# Side-chain replacements in a nanobody modelled against toxin HigB-1

Target, the bacterial toxin HigB-1: MALEFKDKWLEQFYEDDKRHRLIPSSIENALFRKLEILDAAQAESDLRIPPGNRFEHLEGNLKGWCSIRVNKQYRLIFQWVDGVALNTYLDPHKY

Starting binder, a 113-residue nanobody: EVQLVESGGGVVQPGGSLRLSCVASRITFNKYAHAWYRQTPGNQRDWLATIYRRDLTDYADSVKGRFTVSRDNAKNTVYLQMNSLRPEDTALYYCRDFASDYWGQGTLVTVSS

The predicted pose of the binder on its target:
């Protein structure tokens, strides 16, 4: 499995199409597309497409972690190791 | 085994239209996203469009509004409808199934008067 989750409810959203109170309905389609990108990606270059992902290696307290944007208010945070997104979680973040 | 076969390429005048097809084996077709890329000699493949599960789509800015990706799950086929073609769209066009890291063989599109 190319995608591993920190939170069970995010896994259930992606795998089982199960809603959760922490996932606003307005972002569900975007979130699903971004999770599918993480699940399918073979290399970091895949994470830069589409460009709106704004793929980053994070700094400071999150050094060693990566992010892609879901929208202006949310991002996915994960570790990228040998083609696998690990400990993936949804982060409300102001841009 | 999983294979992808592109078709529909050809020679067309500027402003013309073509529809490309990508036929996949049944086993993996509806599990994962499919994407279209194109490549000119000496360059890396450029991403054009992706269709995701649930028919959600994304497009590169260079083709947005001119190209449309779609899917027919009954035929295990992904399409790329290309309108308002320009000479710079001349390239070898590929589809990709992300689940199996398969690429098709490519179909050539030539846009010239």
């Amino acid at each position: 499995m190319a995608l591993e989750f920190k939170d069970k409810w995010l896994e259930q959203f992606y795998e089982d199409d199960k809603r959760h109170r922490l996932i606003p309905s307005s972002i569900e389609n975007a979130l699903f597309r971004k999770l599918e990108i993480l699940d399918a990606a073979q290399a970091e270059s895949d994470l830069r497409i589409p460009p709106g992902n704004r793929f980053e290696h994070l700094e400071g307290n999150l050094k060693g972690w990566c992010s892609i944007r879901v929208n202006k208010q949310y991002r996915l945070i994960f570790q990228w190791v040998d083609g696998v997104a690990l400990n993936t979680y949804l982060d409300p973040h102001k841009y | 085994e999983v294979q992808l076969v592109e078709s529909g390429g050809g020679v067309v005048q500027p402003g013309g239209s073509l529809r490309l097809s990508c036929v996949a084996s049944r086993i993996t077709f509806n599990k994962y996203a499919h994407a279209w890329y194109r490549q000119t000699p000496g360059n890396q493949r450029d991403w054009l469009a992706t269709i995701y599960r649930r028919d959600l789509t994304d497009y590169a800015d260079s083709v947005k509004g001119r190209f449309t990706v779609s899917r027919d799950n009954a035929k295990n086929t992904v399409y790329l409808q290309m309108n308002s073609l320009r000479p710079e769209d001349t390239a070898l066009y590929y589809c990709r199934d992300f689940a199996s890291d398969y690429w098709g063989q490519g179909t050539l599109v030539t846009v010239s008067s």

The site was mostly helical, comprising target Y14, N29, F32, R33, E36, I37, A40, D46 and P51, with D17, A41, Q42, I49 and P50 in loops. The nanobody met it with its three binding loops (CDR1, CDR2 and CDR3) and framework residue W47. Numbering runs sequentially along each chain, without an antibody scheme.

All structures and outcomes here came from computed predictions, and no affinity was measured. Each mutant was built on and compared with the template, meaning the best design up to that point.

## Around target E36 and A40

R53H replaced a CDR2 arginine that formed a salt bridge and a backbone hydrogen bond with target E36, hydrogen-bonded to target Y14 and lay against target F32. Predicted binding was sharply reduced. The mutant could not be placed reliably on the toxin. Histidine is usually uncharged, and its rigid ring may have fitted poorly beside E36.

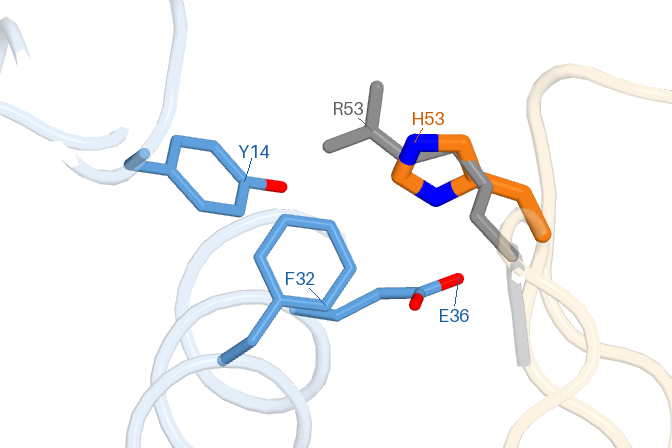
R53H beside target Y14, F32 and E36, with the old side chain gray, the new one orange and target residues blue. Throughout, dashed lines are the polar contacts of just the one model drawn; the description keeps to bonds found in a majority of the models.

In CDR3, F98D replaced a ring that rested on target A40, at a position whose backbone hydrogen-bonded to target Q42. This mutant had greatly reduced predicted binding and no dependable bound model. Aspartate probably suited the spot badly, putting a negative charge against a nonpolar surface near acidic target residues.

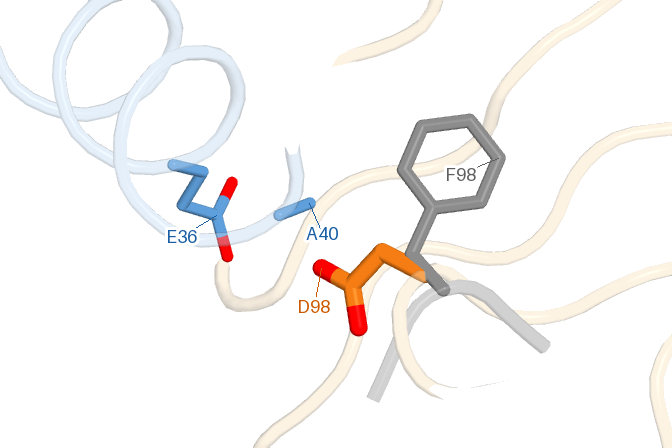
F98D with target E36 and A40.

A33P altered a CDR1 alanine whose backbone hydrogen-bonded to target E36. Predicted binding improved, and the mutant became the template. Proline has no backbone NH to donate, but its ring settled against target E36 and A40. That close fit, perhaps with a stiffer loop, apparently outweighed the lost hydrogen bond.

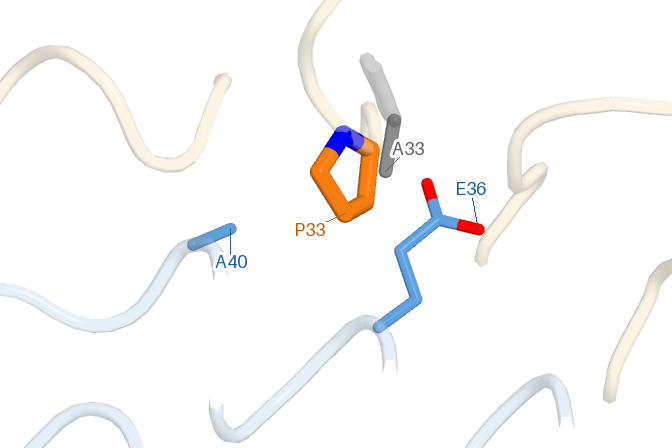
A33P next to target E36 and A40.

## The face bearing target F32 and R33

L56F + R96H changed a CDR2 leucine lying across target N29, F32 and R33, and a CDR3 arginine paired with target D46. The result was a large reduction in predicted binding, with no trustworthy complex. Phenylalanine may have crowded the helix, or histidine may have failed to sustain the salt bridge; the pair could not be separated.

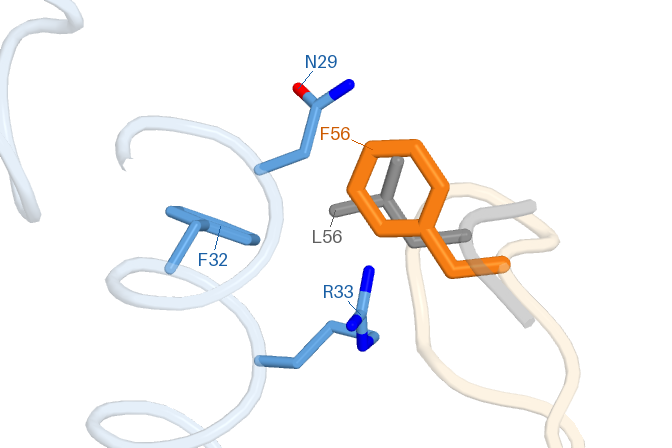
L56F with target N29, F32 and R33.

P33L + Y52W + T57S + R96L involved all three loops. Binder P33 had contacted target E36 and A40, and in CDR2, Y52 had covered target R33, E36 and I37 while T57 grazed R33. Binder R96 had paired with target D46. Predicted binding was strongly reduced, and the binder's placement became uncertain. Larger side chains at 33 and 52 and the missing charge at 96 were all plausible causes.

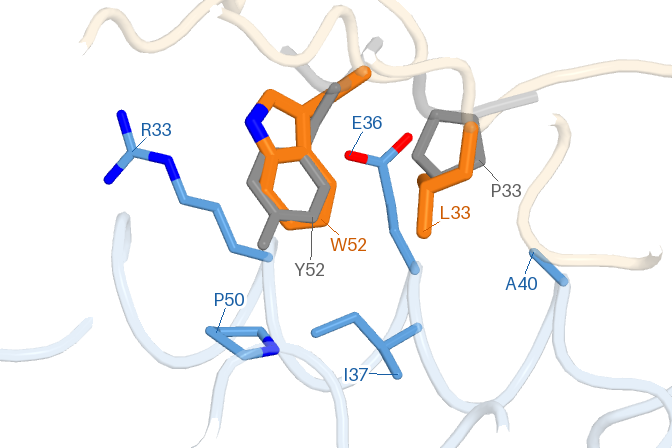
Y52W and P33L amid target R33, E36, I37, A40 and P50.

Y32A + Y52S + R54K + D58G came next. Besides Y52 on the helix, it changed CDR1 residue Y32, which brushed target E36 and A40, and two more CDR2 residues. Of these, R54 formed a salt bridge with target D17 and touched target F32, and D58 now only skimmed target R33 and P50. Predicted binding was again much reduced, without a reliable model. Shrinking three side chains at once may have removed too much contact surface.

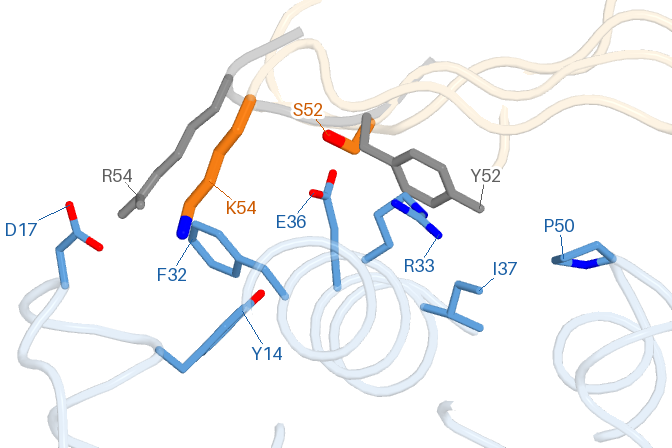
Y52S and R54K laid onto the template's pose, with target Y14, D17, F32, R33, E36, I37 and P50.

## CDR2 between target D17 and E36

R53N + R54K replaced neighbouring arginines, the first bonded to target Y14 and E36, the second contacting target D17 and F32. Together they improved predicted binding, and both were carried forward. Binder N53 lay against target F32 and E36, hydrogen-bonding to E36 through side chain and backbone, while K54 preserved the D17 salt bridge and the F32 contact. Neither could be credited alone. Position 53 evidently could do without a positive charge, so charge loss was unlikely to be the whole explanation for R53H.

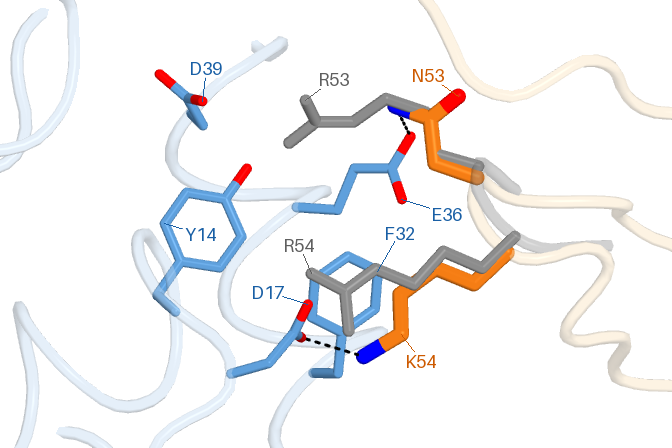
R53N and R54K with target Y14, D17, F32, E36 and D39.

N53D + L56V + T57I + F98M altered the asparagine at target F32 and E36, the leucine over target N29, F32 and R33, and the threonine grazing R33. It also changed binder F98, which by then touched target I37, A40 and D46. This combination reduced predicted binding heavily. Binder D53, V56 and M98 made only faint contacts, and I57 made no consistent one. Binder P33 also lost target E36, and K54 lost target D17 and F32. Repulsion between the new aspartate and E36 may have loosened the interface, although the other replacements could have contributed.

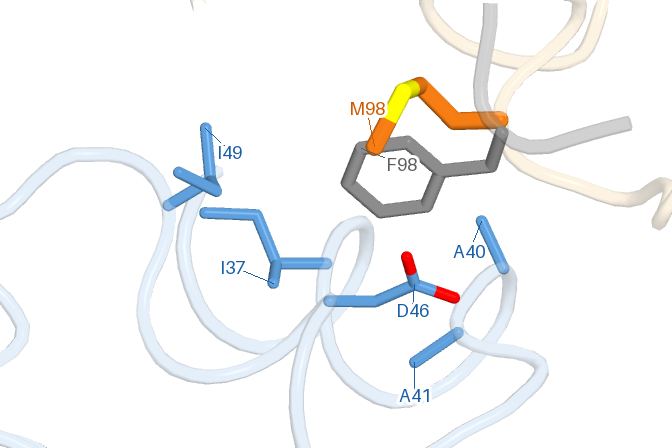
F98M with target I37, A40, A41, D46 and I49.

## CDR3 beside target Q42

D101N neutralized a CDR3 aspartate that had no regular contact with the toxin. Predicted binding was essentially unchanged, and the template was kept. The asparagine only brushed target Q42, presumably too lightly to matter.

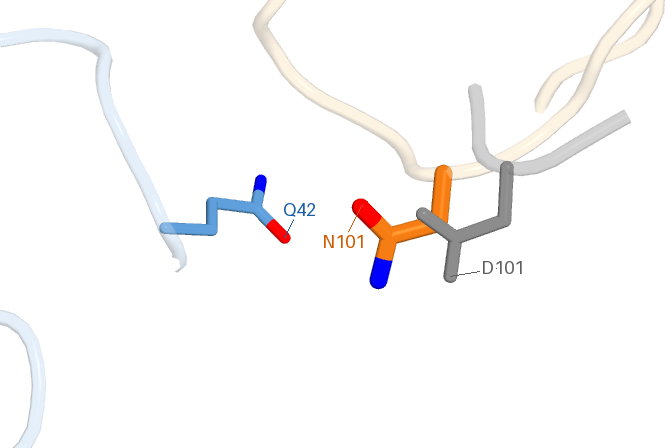
D101N near target Q42.

K31L + N53R + F98I + D101N combined replacements at two non-contacting positions, 31 in CDR1 and 101, with two in the interface. Binder N53 had engaged target F32 and E36, and F98 had touched target I37, A40 and D46. With improved predicted binding, this mutant took over as the template.

Binder L31 stayed clear of the toxin. The restored R53 kept the F32 and E36 contacts and the backbone hydrogen bond, though without its original salt bridge. Binder I98 and A99 rested on target A40, N101 met target Q42, and D58 gained a salt bridge to target R33 and contact with P50. The nanobody may have seated more snugly overall, but no single replacement could be credited, and D101N alone had made little difference.

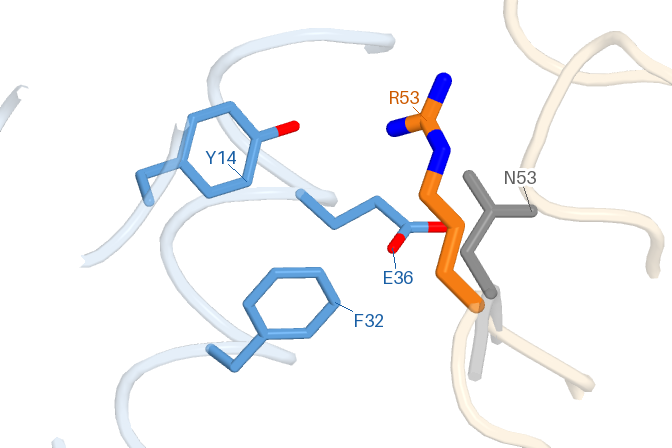
N53R with target Y14, F32 and E36.

K54G + A99H changed the lysine at target D17 and F32 and a CDR3 alanine that touched target A40 and hydrogen-bonded through its backbone to target Q42. A steep reduction in predicted binding followed. Binder G54 made no lasting contact, while H99 touched and hydrogen-bonded to Q42. Binder R53 regained its salt bridge with target E36, but D58 lost target P50 and N101 lost Q42. Losing the D17 charge pair was a likely cost, and the bulkier histidine may also have shifted CDR3.

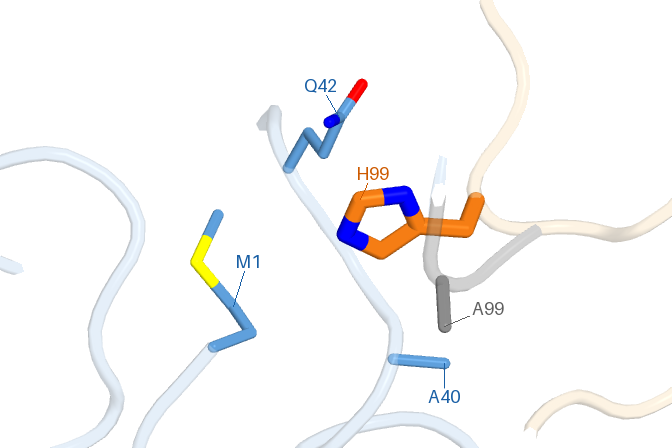
A99H with target M1, A40 and Q42.

## The helix beneath CDR1 and CDR2

Y52N replaced only the tyrosine spanning target R33, E36 and I37. Predicted binding was severely reduced, and no convincing complex emerged. A short amide probably could not cover isoleucine and the nonpolar stems of arginine and glutamate as the ring had.

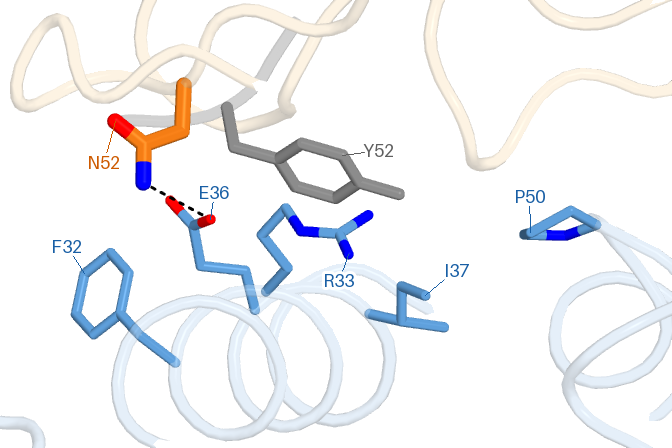
Y52N with target F32, R33, E36, I37 and P50.

Y52G removed that same side chain from target R33, E36 and I37 altogether. It too left predicted binding far below the template's. Glycine scarcely reached E36, and the contacts rearranged: binder R53 formed salt bridges with target E36 and D39, and framework Y37 met target I49. Meanwhile binder R53, D58 and A99 lost target F32, P50 and A40, respectively. The new salt bridges apparently could not make up for the missing ring.

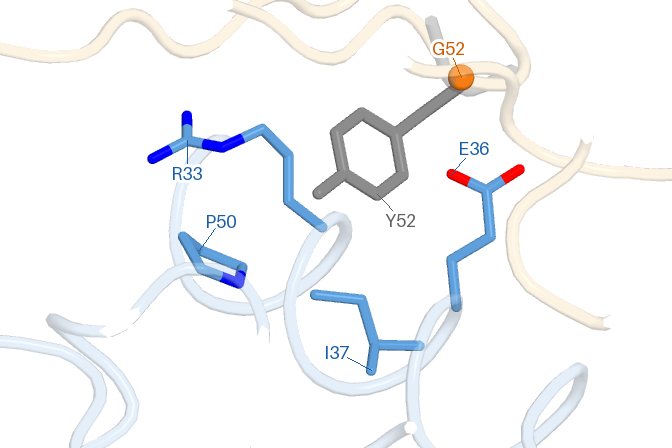
Y52G with target R33, E36, I37 and P50.

R53L + L56P replaced the arginine against target F32 and E36 and the leucine against target N29, F32 and R33. The pair greatly reduced predicted binding and left the docking unresolved. Leucine offered no polar group near E36, and proline may have distorted CDR2; either could have been responsible.

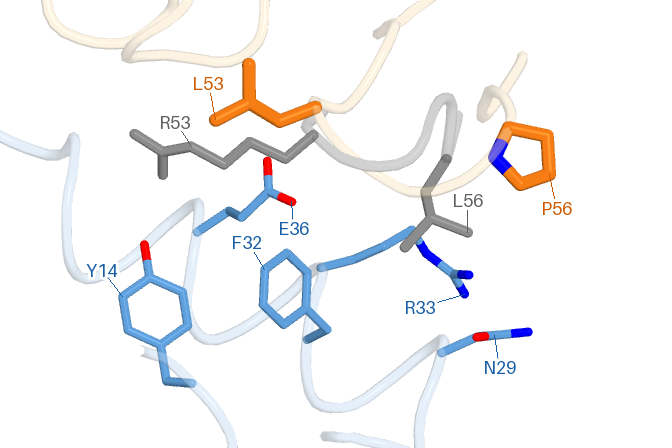
R53L and L56P with target Y14, N29, F32, R33 and E36.

Y32F removed the hydroxyl from the binder tyrosine that lightly touched target E36 and A40. Predicted binding stayed about the same, so the template retained tyrosine. Phenylalanine made the same glancing contacts, suggesting that the hydroxyl contributed little.

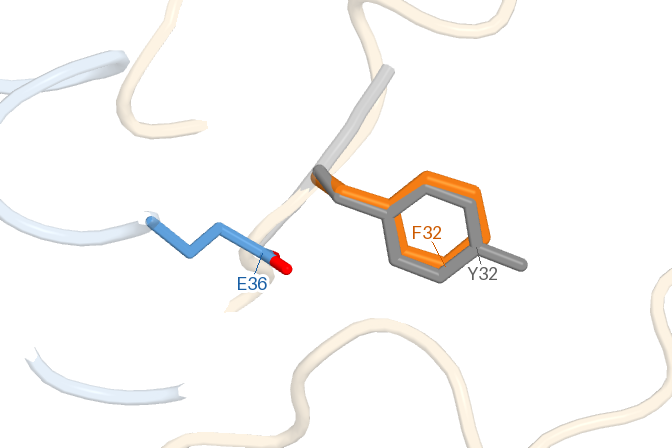
Binder replacement Y32F near target E36.

P33Y + R53Y + K54N + A99F changed the proline at target E36 and A40, the arginine at target F32 and E36, the lysine at target D17 and F32, and the alanine at target A40 and Q42. Predicted binding was drastically reduced, with no credible bound arrangement. The added rings may have overcrowded the interface, and asparagine could not form the D17 salt bridge.

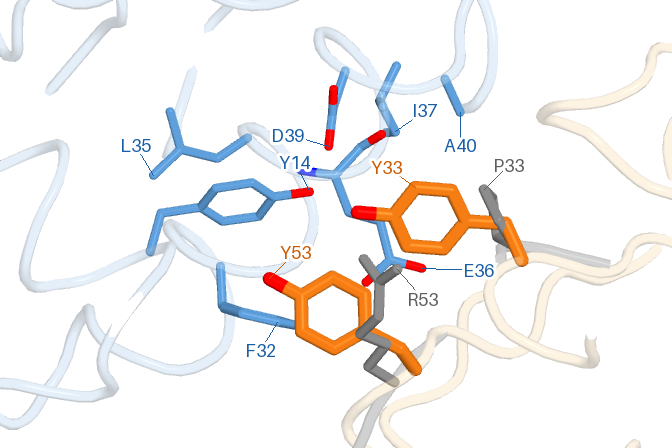
R53Y and P33Y laid onto the template's pose, with target Y14, F32, L35, E36, I37, D39 and A40.

Y52M + R53F + D58A + A99V replaced the tyrosine and arginine on the helix around target E36, the aspartate at target R33 and P50, and the alanine at target A40 and Q42. Here too predicted binding was reduced by a wide margin, and the complex could not be modelled with confidence. Loss of the Y52 ring fitted the earlier single replacements, but the other three, including removal of the charge facing R33, could also have mattered.

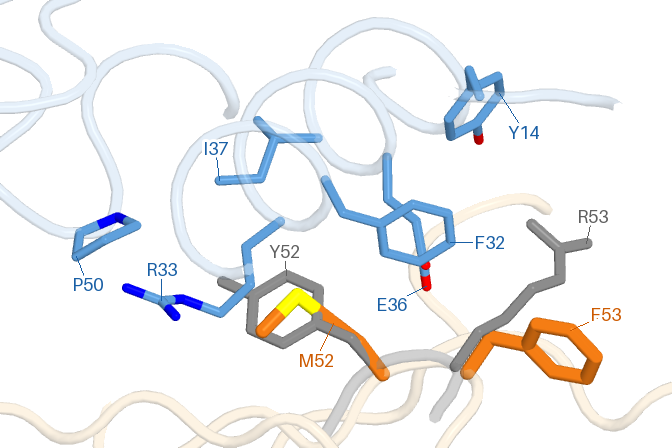
Y52M and R53F laid onto the template's pose, with target Y14, F32, R33, E36, I37 and P50.

## The resulting interface

The best design carried K31L + A33P + R54K + F98I + D101N, with position 53 back at arginine. Its modelled interface was confident, and its predicted binding was greatly improved over the starting nanobody's.

Final binder: EVQLVESGGGVVQPGGSLRLSCVASRITFNLYPHAWYRQTPGNQRDWLATIYRKDLTDYADSVKGRFTVSRDNAKNTVYLQMNSLRPEDTALYYCRDIASNYWGQGTLVTVSS

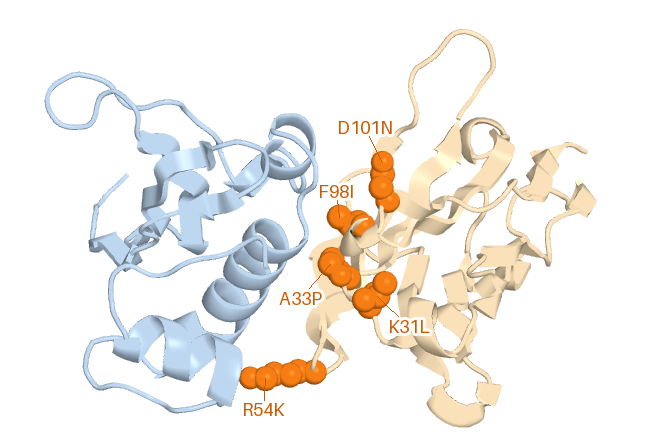
The whole final complex, with the target pale blue, the binder pale orange and side chains differing from the start as orange spheres.

The predictions favored close packing along the target helix from N29 to A40, flanked by complementary charges. The clearest preferences were for binder Y52 over target R33, E36 and I37, and proline rather than alanine at binder position 33. Position 53 accepted arginine or asparagine beside target E36, and position 98 accepted nonpolar phenylalanine or isoleucine against target A40.

The favored designs also kept lysine or arginine at binder 54 for target D17, D58 for target R33, and R96 for target D46. Binder L56 lay over the helix, and small A99 sat beside target A40 and Q42. Support for keeping these came only from contacts and combined replacements. Binder W47 covered target I49, P50 and P51 but was never varied, while positions 32 and 101 tolerated conservative changes.

The predictions argued most directly against small residues at binder 52, histidine at 53 and aspartate at 98. More tentatively, they disfavored acidic or hydrophobic residues at 53, bulky ones at 33 and 99, and removal of the charges facing target D17, R33 and D46.